The binder covers a patch of a bacterial protein-tyrosine-phosphatase where aromatic and acidic side chains lie alongside a helical stretch bearing asparagines and arginines. The starting design, a 65-residue minibinder, meets this surface with two helices.

Target sequence: MKKILFVCHGNICRSAMAEFIMKDLVKKEEMSDQFYIESAATSTEELGNDMYAPAKQKLREKGIPFSRHYARQVTKKDYKLFDYILVMDSNNQRNIKRIIPHNPDHKIHLLLDGKNIADPWYTDDFETAYQDILKGCQTWLDRIIWKKY

Starting binder sequence: QLNLTPEGQLEFKKFFSAIGEYLKALADNEGGEDRALVEENAAAVAAFYEKKILPVIEEALRRQQ

A model of the two together, with the target as the first chain:
Amino acid sequence: MKKILFVCHGNICRSAMAEFIMKDLVKKEEMSDQFYIESAATSTEELGNDMYAPAKQKLREKGIPFSRHYARQVTKKDYKLFDYILVMDSNNQRNIKRIIPHNPDHKIHLLLDGKNIADPWYTDDFETAYQDILKGCQTWLDRIIWKKY
Amino acid sequence: QLNLTPEGQLEFKKFFSAIGEYLKALADNEGGEDRALVEENAAAVAAFYEKKILPVIEEALRRQQ
């Protein structure tokens, strides 16, 4: 079982979208039982809230199934539980250290290598965010599968 | 006092969230090690103000005539 946690600022746009996108990718590969996938926030600003409506609309448009989401904050227990903790941007990387100060097992990574995924909460550009998140999810799914070699 | 529309209130919520990110980056950068992240956040706040907040303020002032 591979355990993946997606993390962004509020857990209502980027990381929530990534959770449902990755769940759909593993389902299409008939590997849903091999993955445990969640998402969380670095902040407390949106605790308990559903995915932001434009993010839901983008997933609907792309035919990606999703369910009622409940935003939550990252905890120290998440570091022990998850094999991969994938953050969306440099702010996420810095802010997650306030909760998980040490990364000795090298679990915390950018979803896209060397690139920030712009926050559509601010940009109103959910298409670019979707494409960047999809690319990152596909890349990480391939990496995780290939490690079985 | 400005009476904001629901859309204007949302833009202000976004603005204060961006300020929060800038302040977190600034507080975490007391040693100066990640100045680029601080400057990136500051630029994002300034750009959001000019593009999103200033028009909301101007529209609200026009309604108060």

Nothing here comes from an experiment: structures and binding effects alike are a model's predictions. Each variant makes changes to the parent, the best binder so far.

## Variant 1: A25V

Binder Ala25, on helix 1, only grazes target Arg94. What does A25V do?

The change is predicted to be deleterious. No reliable bound structure emerges to explain why, though valine's β-branched side chain generally suits helices less well than alanine's methyl group.

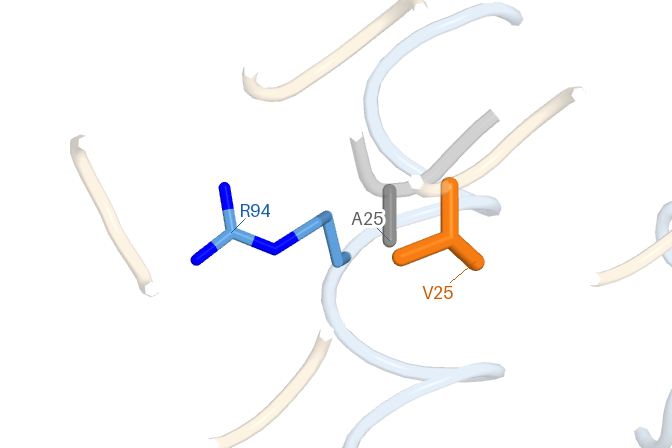
A25V beside target Arg94, with the old side chain gray, the new one orange and the target blue. Dashes in these pictures mark polar contacts in a single prediction; some don't hold up in repeat predictions, and the text doesn't count them.

## Variant 2: K24L, L37K, N41E

Binder Lys24 brushes target His9, Asn95 and Arg98, Leu37 rests on target Ser90 and Arg94, and Asn41 hydrogen-bonds to target Asn91. How do K24L, L37K and N41E fare together?

Predicted affinity is lower. Lysine at 37 might be repelled by target Arg94, but this variant cannot separate the three changes.

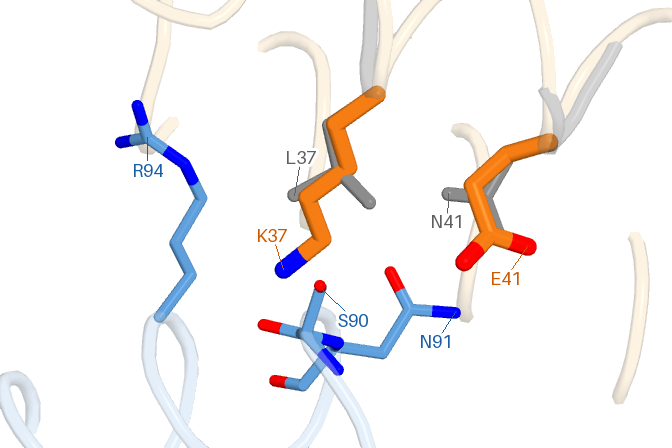
L37K and N41E, laid onto the parent's pose, with target Ser90, Asn91 and Arg94.

## Variant 3: A18Q

Binder Ala18, on helix 1, lies against target Tyr122. What follows from A18Q?

It is predicted to be neutral, and the parent stays. Glutamine keeps the tyrosine contact, while binder Asp34 now meets target Arg94. There seems to be room for a longer side chain, but little reward.

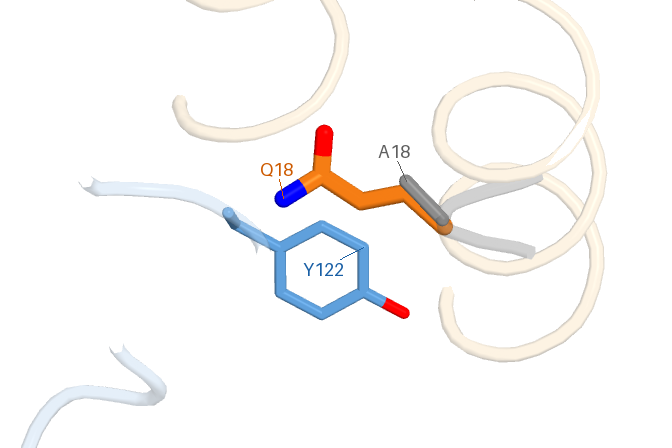
A18Q next to target Tyr122.

## Variant 4: E21M

Binder Glu21, on helix 1, leans on target His9 and hydrogen-bonds to it and to target Asn95. What is the effect of E21M?

This variant is less likely to bind, by the model. Methionine has similar reach but no carboxylate, so it probably cannot satisfy these polar partners.

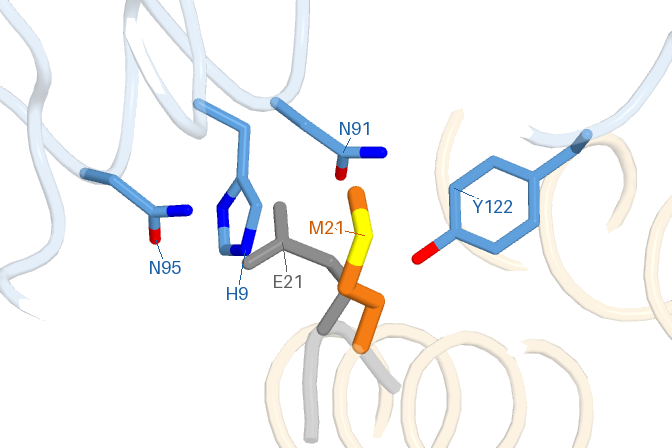
E21M among target His9, Asn91, Asn95 and Tyr122.

## Variant 5: S17F, A18V, N41V

Binder Ser17 hydrogen-bonds to target His9, Glu45 and Tyr122, Ala18 touches that tyrosine, and Asn41 bonds to target Asn91. What happens with S17F, A18V and N41V?

The set is expected to reduce affinity. None of the new side chains can form these hydrogen bonds, and phenylalanine may crowd the site, though no single change can be blamed.

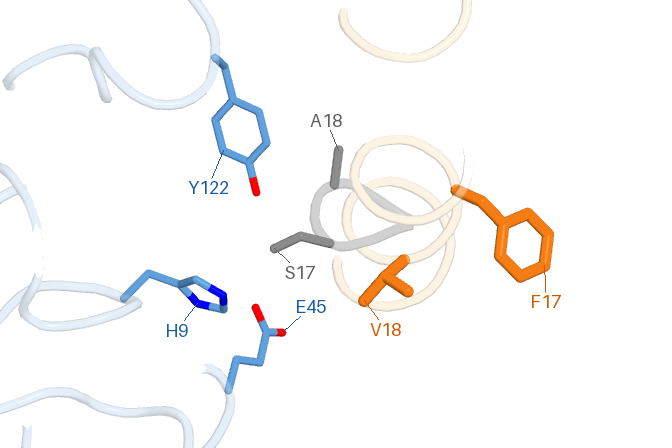
S17F and A18V, laid onto the parent's pose, with target His9, Glu45 and Tyr122.

## Variant 6: K14R

Binder Lys14, on helix 1, lies along target Trp121 and Tyr122, hydrogen-bonds to the tryptophan's backbone and forms a salt bridge with target Asp124. How does K14R compare?

Predicted affinity is lower. The charge is preserved, so shape probably matters: arginine's broad, flat tip may not fit where lysine's compact amine does.

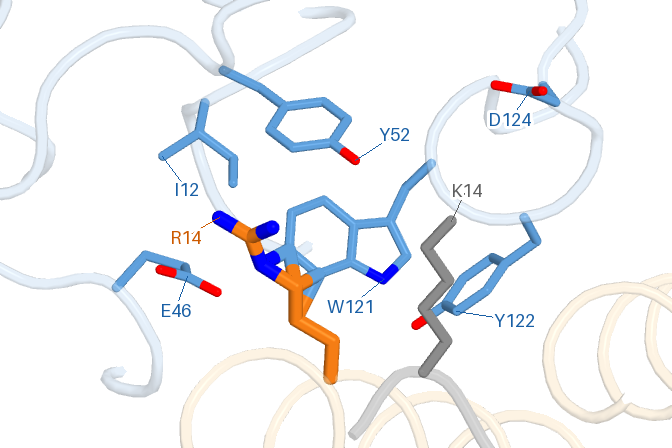
K14R with nearby target residues, including Trp121, Tyr122 and Asp124.

## Variant 7: L10M, K14Y, E21R

On the binder's helix 1, Leu10 skims target Tyr52 and Trp121, Lys14 engages target Trp121, Tyr122 and Asp124, and Glu21 bonds to target His9 and Asn95. What do L10M, K14Y and E21R do?

Together they are predicted to be deleterious. Losing the salt bridge at 14 and reversing the charge at 21 are both plausible causes.

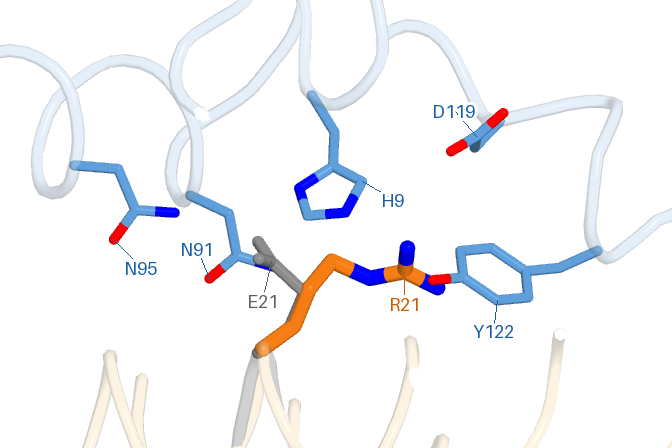
E21R, laid onto the parent's pose, with target His9, Asn91, Asn95, Asp119 and Tyr122.

## Variant 8: S17T

Binder Ser17 nestles against target Tyr122, hydrogen-bonding to it and to target His9 and Glu45. What comes of adding a methyl group with S17T?

By the model, this variant is less likely to bind. Threonine keeps the hydroxyl, which suggests that extra bulk is unwelcome in this polar niche.

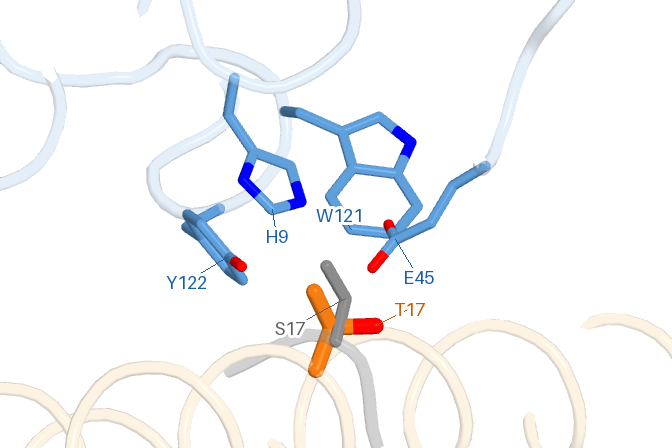
S17T among target His9, Glu45, Trp121 and Tyr122.

## Variant 9: A27E, E40S, A44Q

Binder Ala27 on helix 1 and Ala44 on helix 2 have no lasting target contact, and Glu40 just reaches target Asn116. How do A27E, E40S and A44Q fare?

They are predicted to be beneficial, and this variant becomes the parent. Binder Glu27 forms a salt bridge with target Arg98, Gln44 settles against target Tyr122, and Ser40 has no regular partner. Binder Asp34 and Leu37 also gain contact with target Arg94 and Asn91, respectively. The wider interface probably helps, though each change's share is unknown.

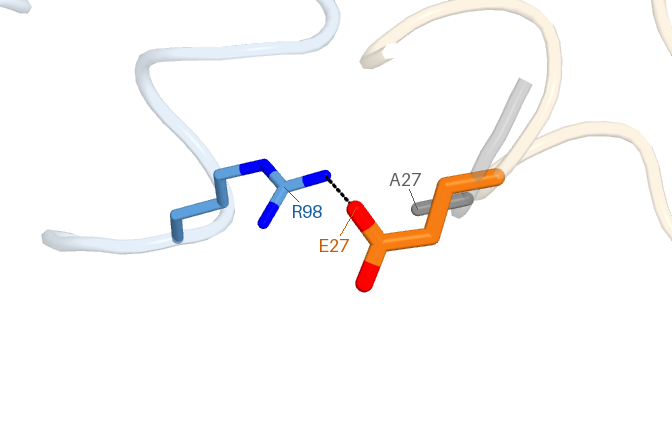
A27E beside target Arg98.

## Variant 10: K14M, S17F, L37H

Binder Lys14 engages target Trp121, Tyr122 and Asp124, Ser17 bonds to target Glu45 and Tyr122, and Leu37 covers target Ser90, Asn91 and Arg94. What follows from K14M, S17F and L37H?

Predicted affinity is much lower. The combination removes a charge and a hydroxyl from helix 1 and reshapes a contact on helix 2, probably disturbing several anchors at once.

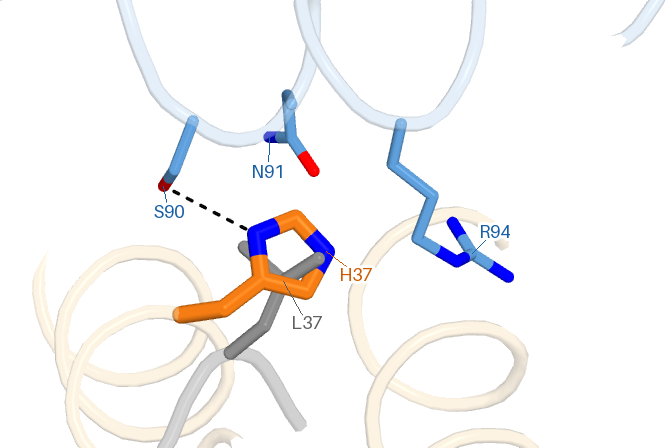
L37H with target Ser90, Asn91 and Arg94.

## Variant 11: A18G

The methyl group of binder Ala18 meets target Tyr122. What does A18G do?

It is expected to reduce affinity. Glycine has no side chain to offer the ring and tends to loosen helices. Either could explain why it fares differently from glutamine.

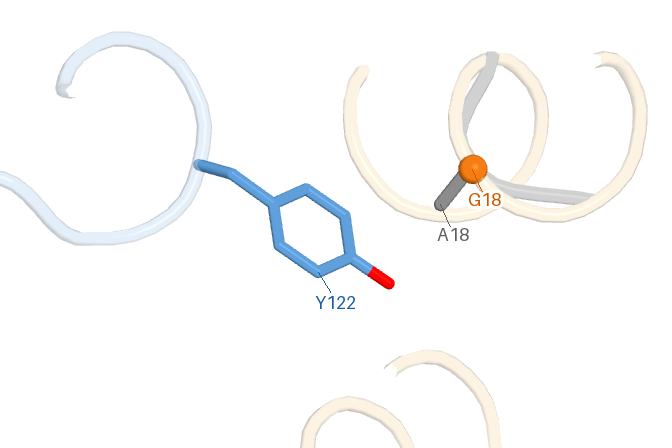
A18G next to target Tyr122.

## Variant 12: L37M

Binder Leu37, on helix 2, sits against target Ser90, Asn91 and Arg94. How does L37M compare?

The variant is far less likely to bind, by the model. Both residues are hydrophobic, so leucine's branched shape may fit this surface better than a flexible, unbranched chain, though no dependable structure confirms it.

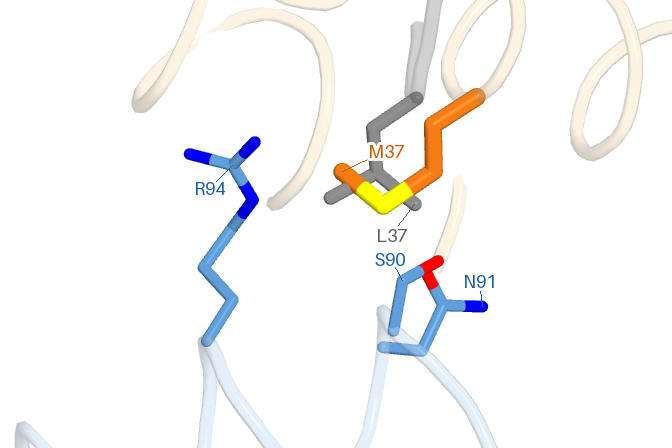
L37M with target Ser90, Asn91 and Arg94.

## Variant 13: K24L

Binder Lys24, on helix 1, makes only glancing contact with target His9, Asn95 and Arg98. What does K24L do alone?

It is expected to enhance affinity greatly and is carried forward. Leu24 lies against target Arg98, plausibly replacing repulsion between positive charges with a nonpolar contact. Binder Glu21 now touches target Asn91 but nears the like-charged target Asp119, while target Tyr122 loses its contact with binder Lys14 and its hydrogen bond to binder Ser17. In hindsight, variant 2 probably suffers from L37K, N41E or both, although its parent differs.

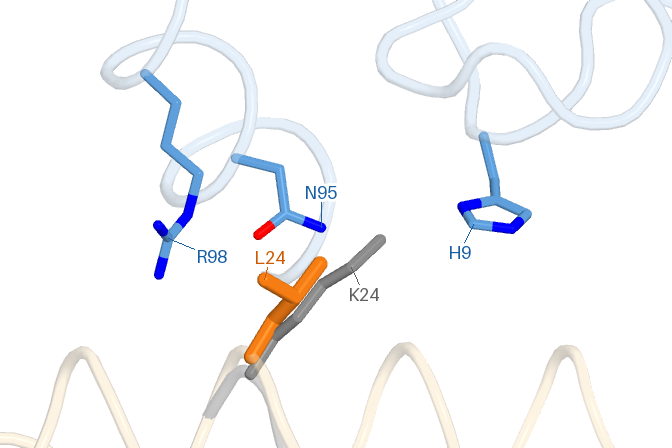
K24L with target His9, Asn95 and Arg98.

## Variant 14: E27A, Q44A, A47E

Binder Glu27 pairs with target Arg98, Gln44 rests on target Tyr122, and Ala47, on helix 2, has no consistent target partner. What happens with E27A, Q44A and A47E?

The set is predicted to be strongly deleterious. It removes side chains introduced in variant 9, consistent with their contacts being useful, but the new glutamate at 47 could also contribute.

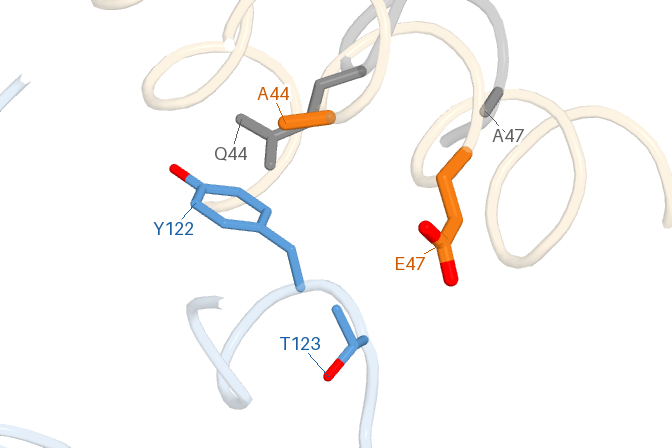
Q44A and A47E near target Tyr122 and Thr123.

## Variant 15: K51R

Binder Lys51, on helix 2, makes no sustained contact with the target. What is the effect of K51R?

Predicted affinity is higher, making this the new parent. Arg51 hydrogen-bonds to the backbone of target Tyr122, probably thanks to its longer reach. Unlike the same swap at 14, this one has no established contacts to disrupt.

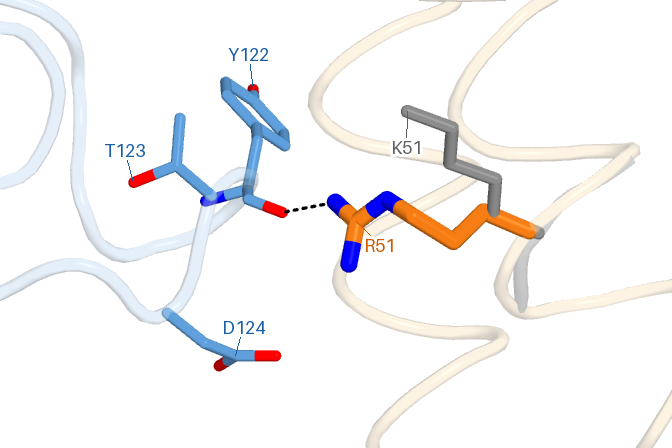
K51R with target Tyr122, Thr123 and Asp124.

## Variant 16: L23G

Binder Leu23, on helix 1, has no regular partner on the target. What does L23G do?

It is expected to reduce affinity sharply. Target contacts do not explain this. Leucine may support the binder's own fold, which glycine could destabilize.

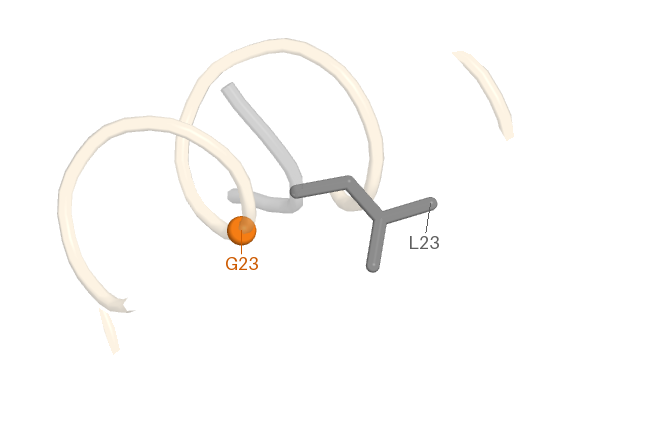
L23G, with no target residue close enough to be drawn.

## Variant 17: L10I, N41D, R51A

Binder Leu10 now rests on target Tyr52 and Trp121, Asn41 hydrogen-bonds to target Asn91, and Arg51 bonds to the backbone of target Tyr122. How do L10I, N41D and R51A fare?

Binding is much less likely, by the model, and the parent stays. Alanine cannot make arginine's hydrogen bond, aspartate lacks asparagine's donor group, and isoleucine may fit the rings less well. Any of these could contribute.

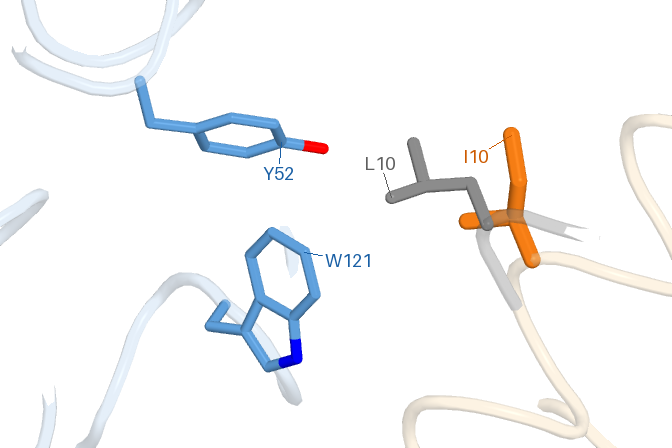
L10I beside target Tyr52 and Trp121.

## The final design

The best design is variant 15, which carries K24L, A27E, E40S, A44Q and K51R. Its predicted affinity is far higher than the starting design's, and its interface is modelled with confidence.

Final binder sequence: QLNLTPEGQLEFKKFFSAIGEYLLALEDNEGGEDRALVESNAAQVAAFYERKILPVIEEALRRQQ

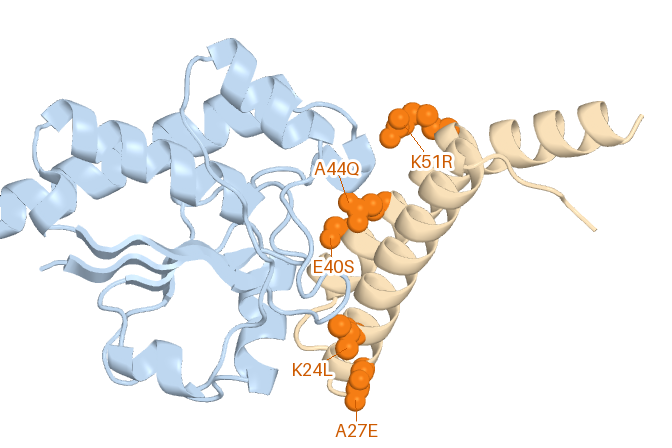
The whole final complex, with the target pale blue, the binder pale orange and side chains that differ from the start as orange spheres.

## What this target wants from a binder

Around target Trp121 and Tyr122, the predictions favor close packing edged with polar bonds. Binder Leu10, Lys13 and Lys14 cover the tryptophan, while binder Ser17, Ala18, Gln44 and Phe48 surround the tyrosine and Arg51 reaches its backbone. Binder Lys13 pairs with target Glu46, and binder Lys14 and Lys52 with target Asp124, although positions 13, 48 and 52 are untested.

In the polar middle, the model prefers a small hydroxyl at binder position 17 for target Glu45, and a carboxylate at 21 for target His9 and Asn91. The amide at 41 also bonds to that asparagine, though it is never changed alone. Near target Arg94 and Arg98, the predictions favor leucines at 24 and 37 for nonpolar contact, with acidic residues at 27 and 28 for salt bridges.

The predictions argue against extra bulk at binder position 17, loss of the carboxylate at 21, lysine at 24, valine at 25 and glycine at 18 or 23. Even conservative swaps at well-fitted positions, such as K14R and L37M, are expected to reduce affinity.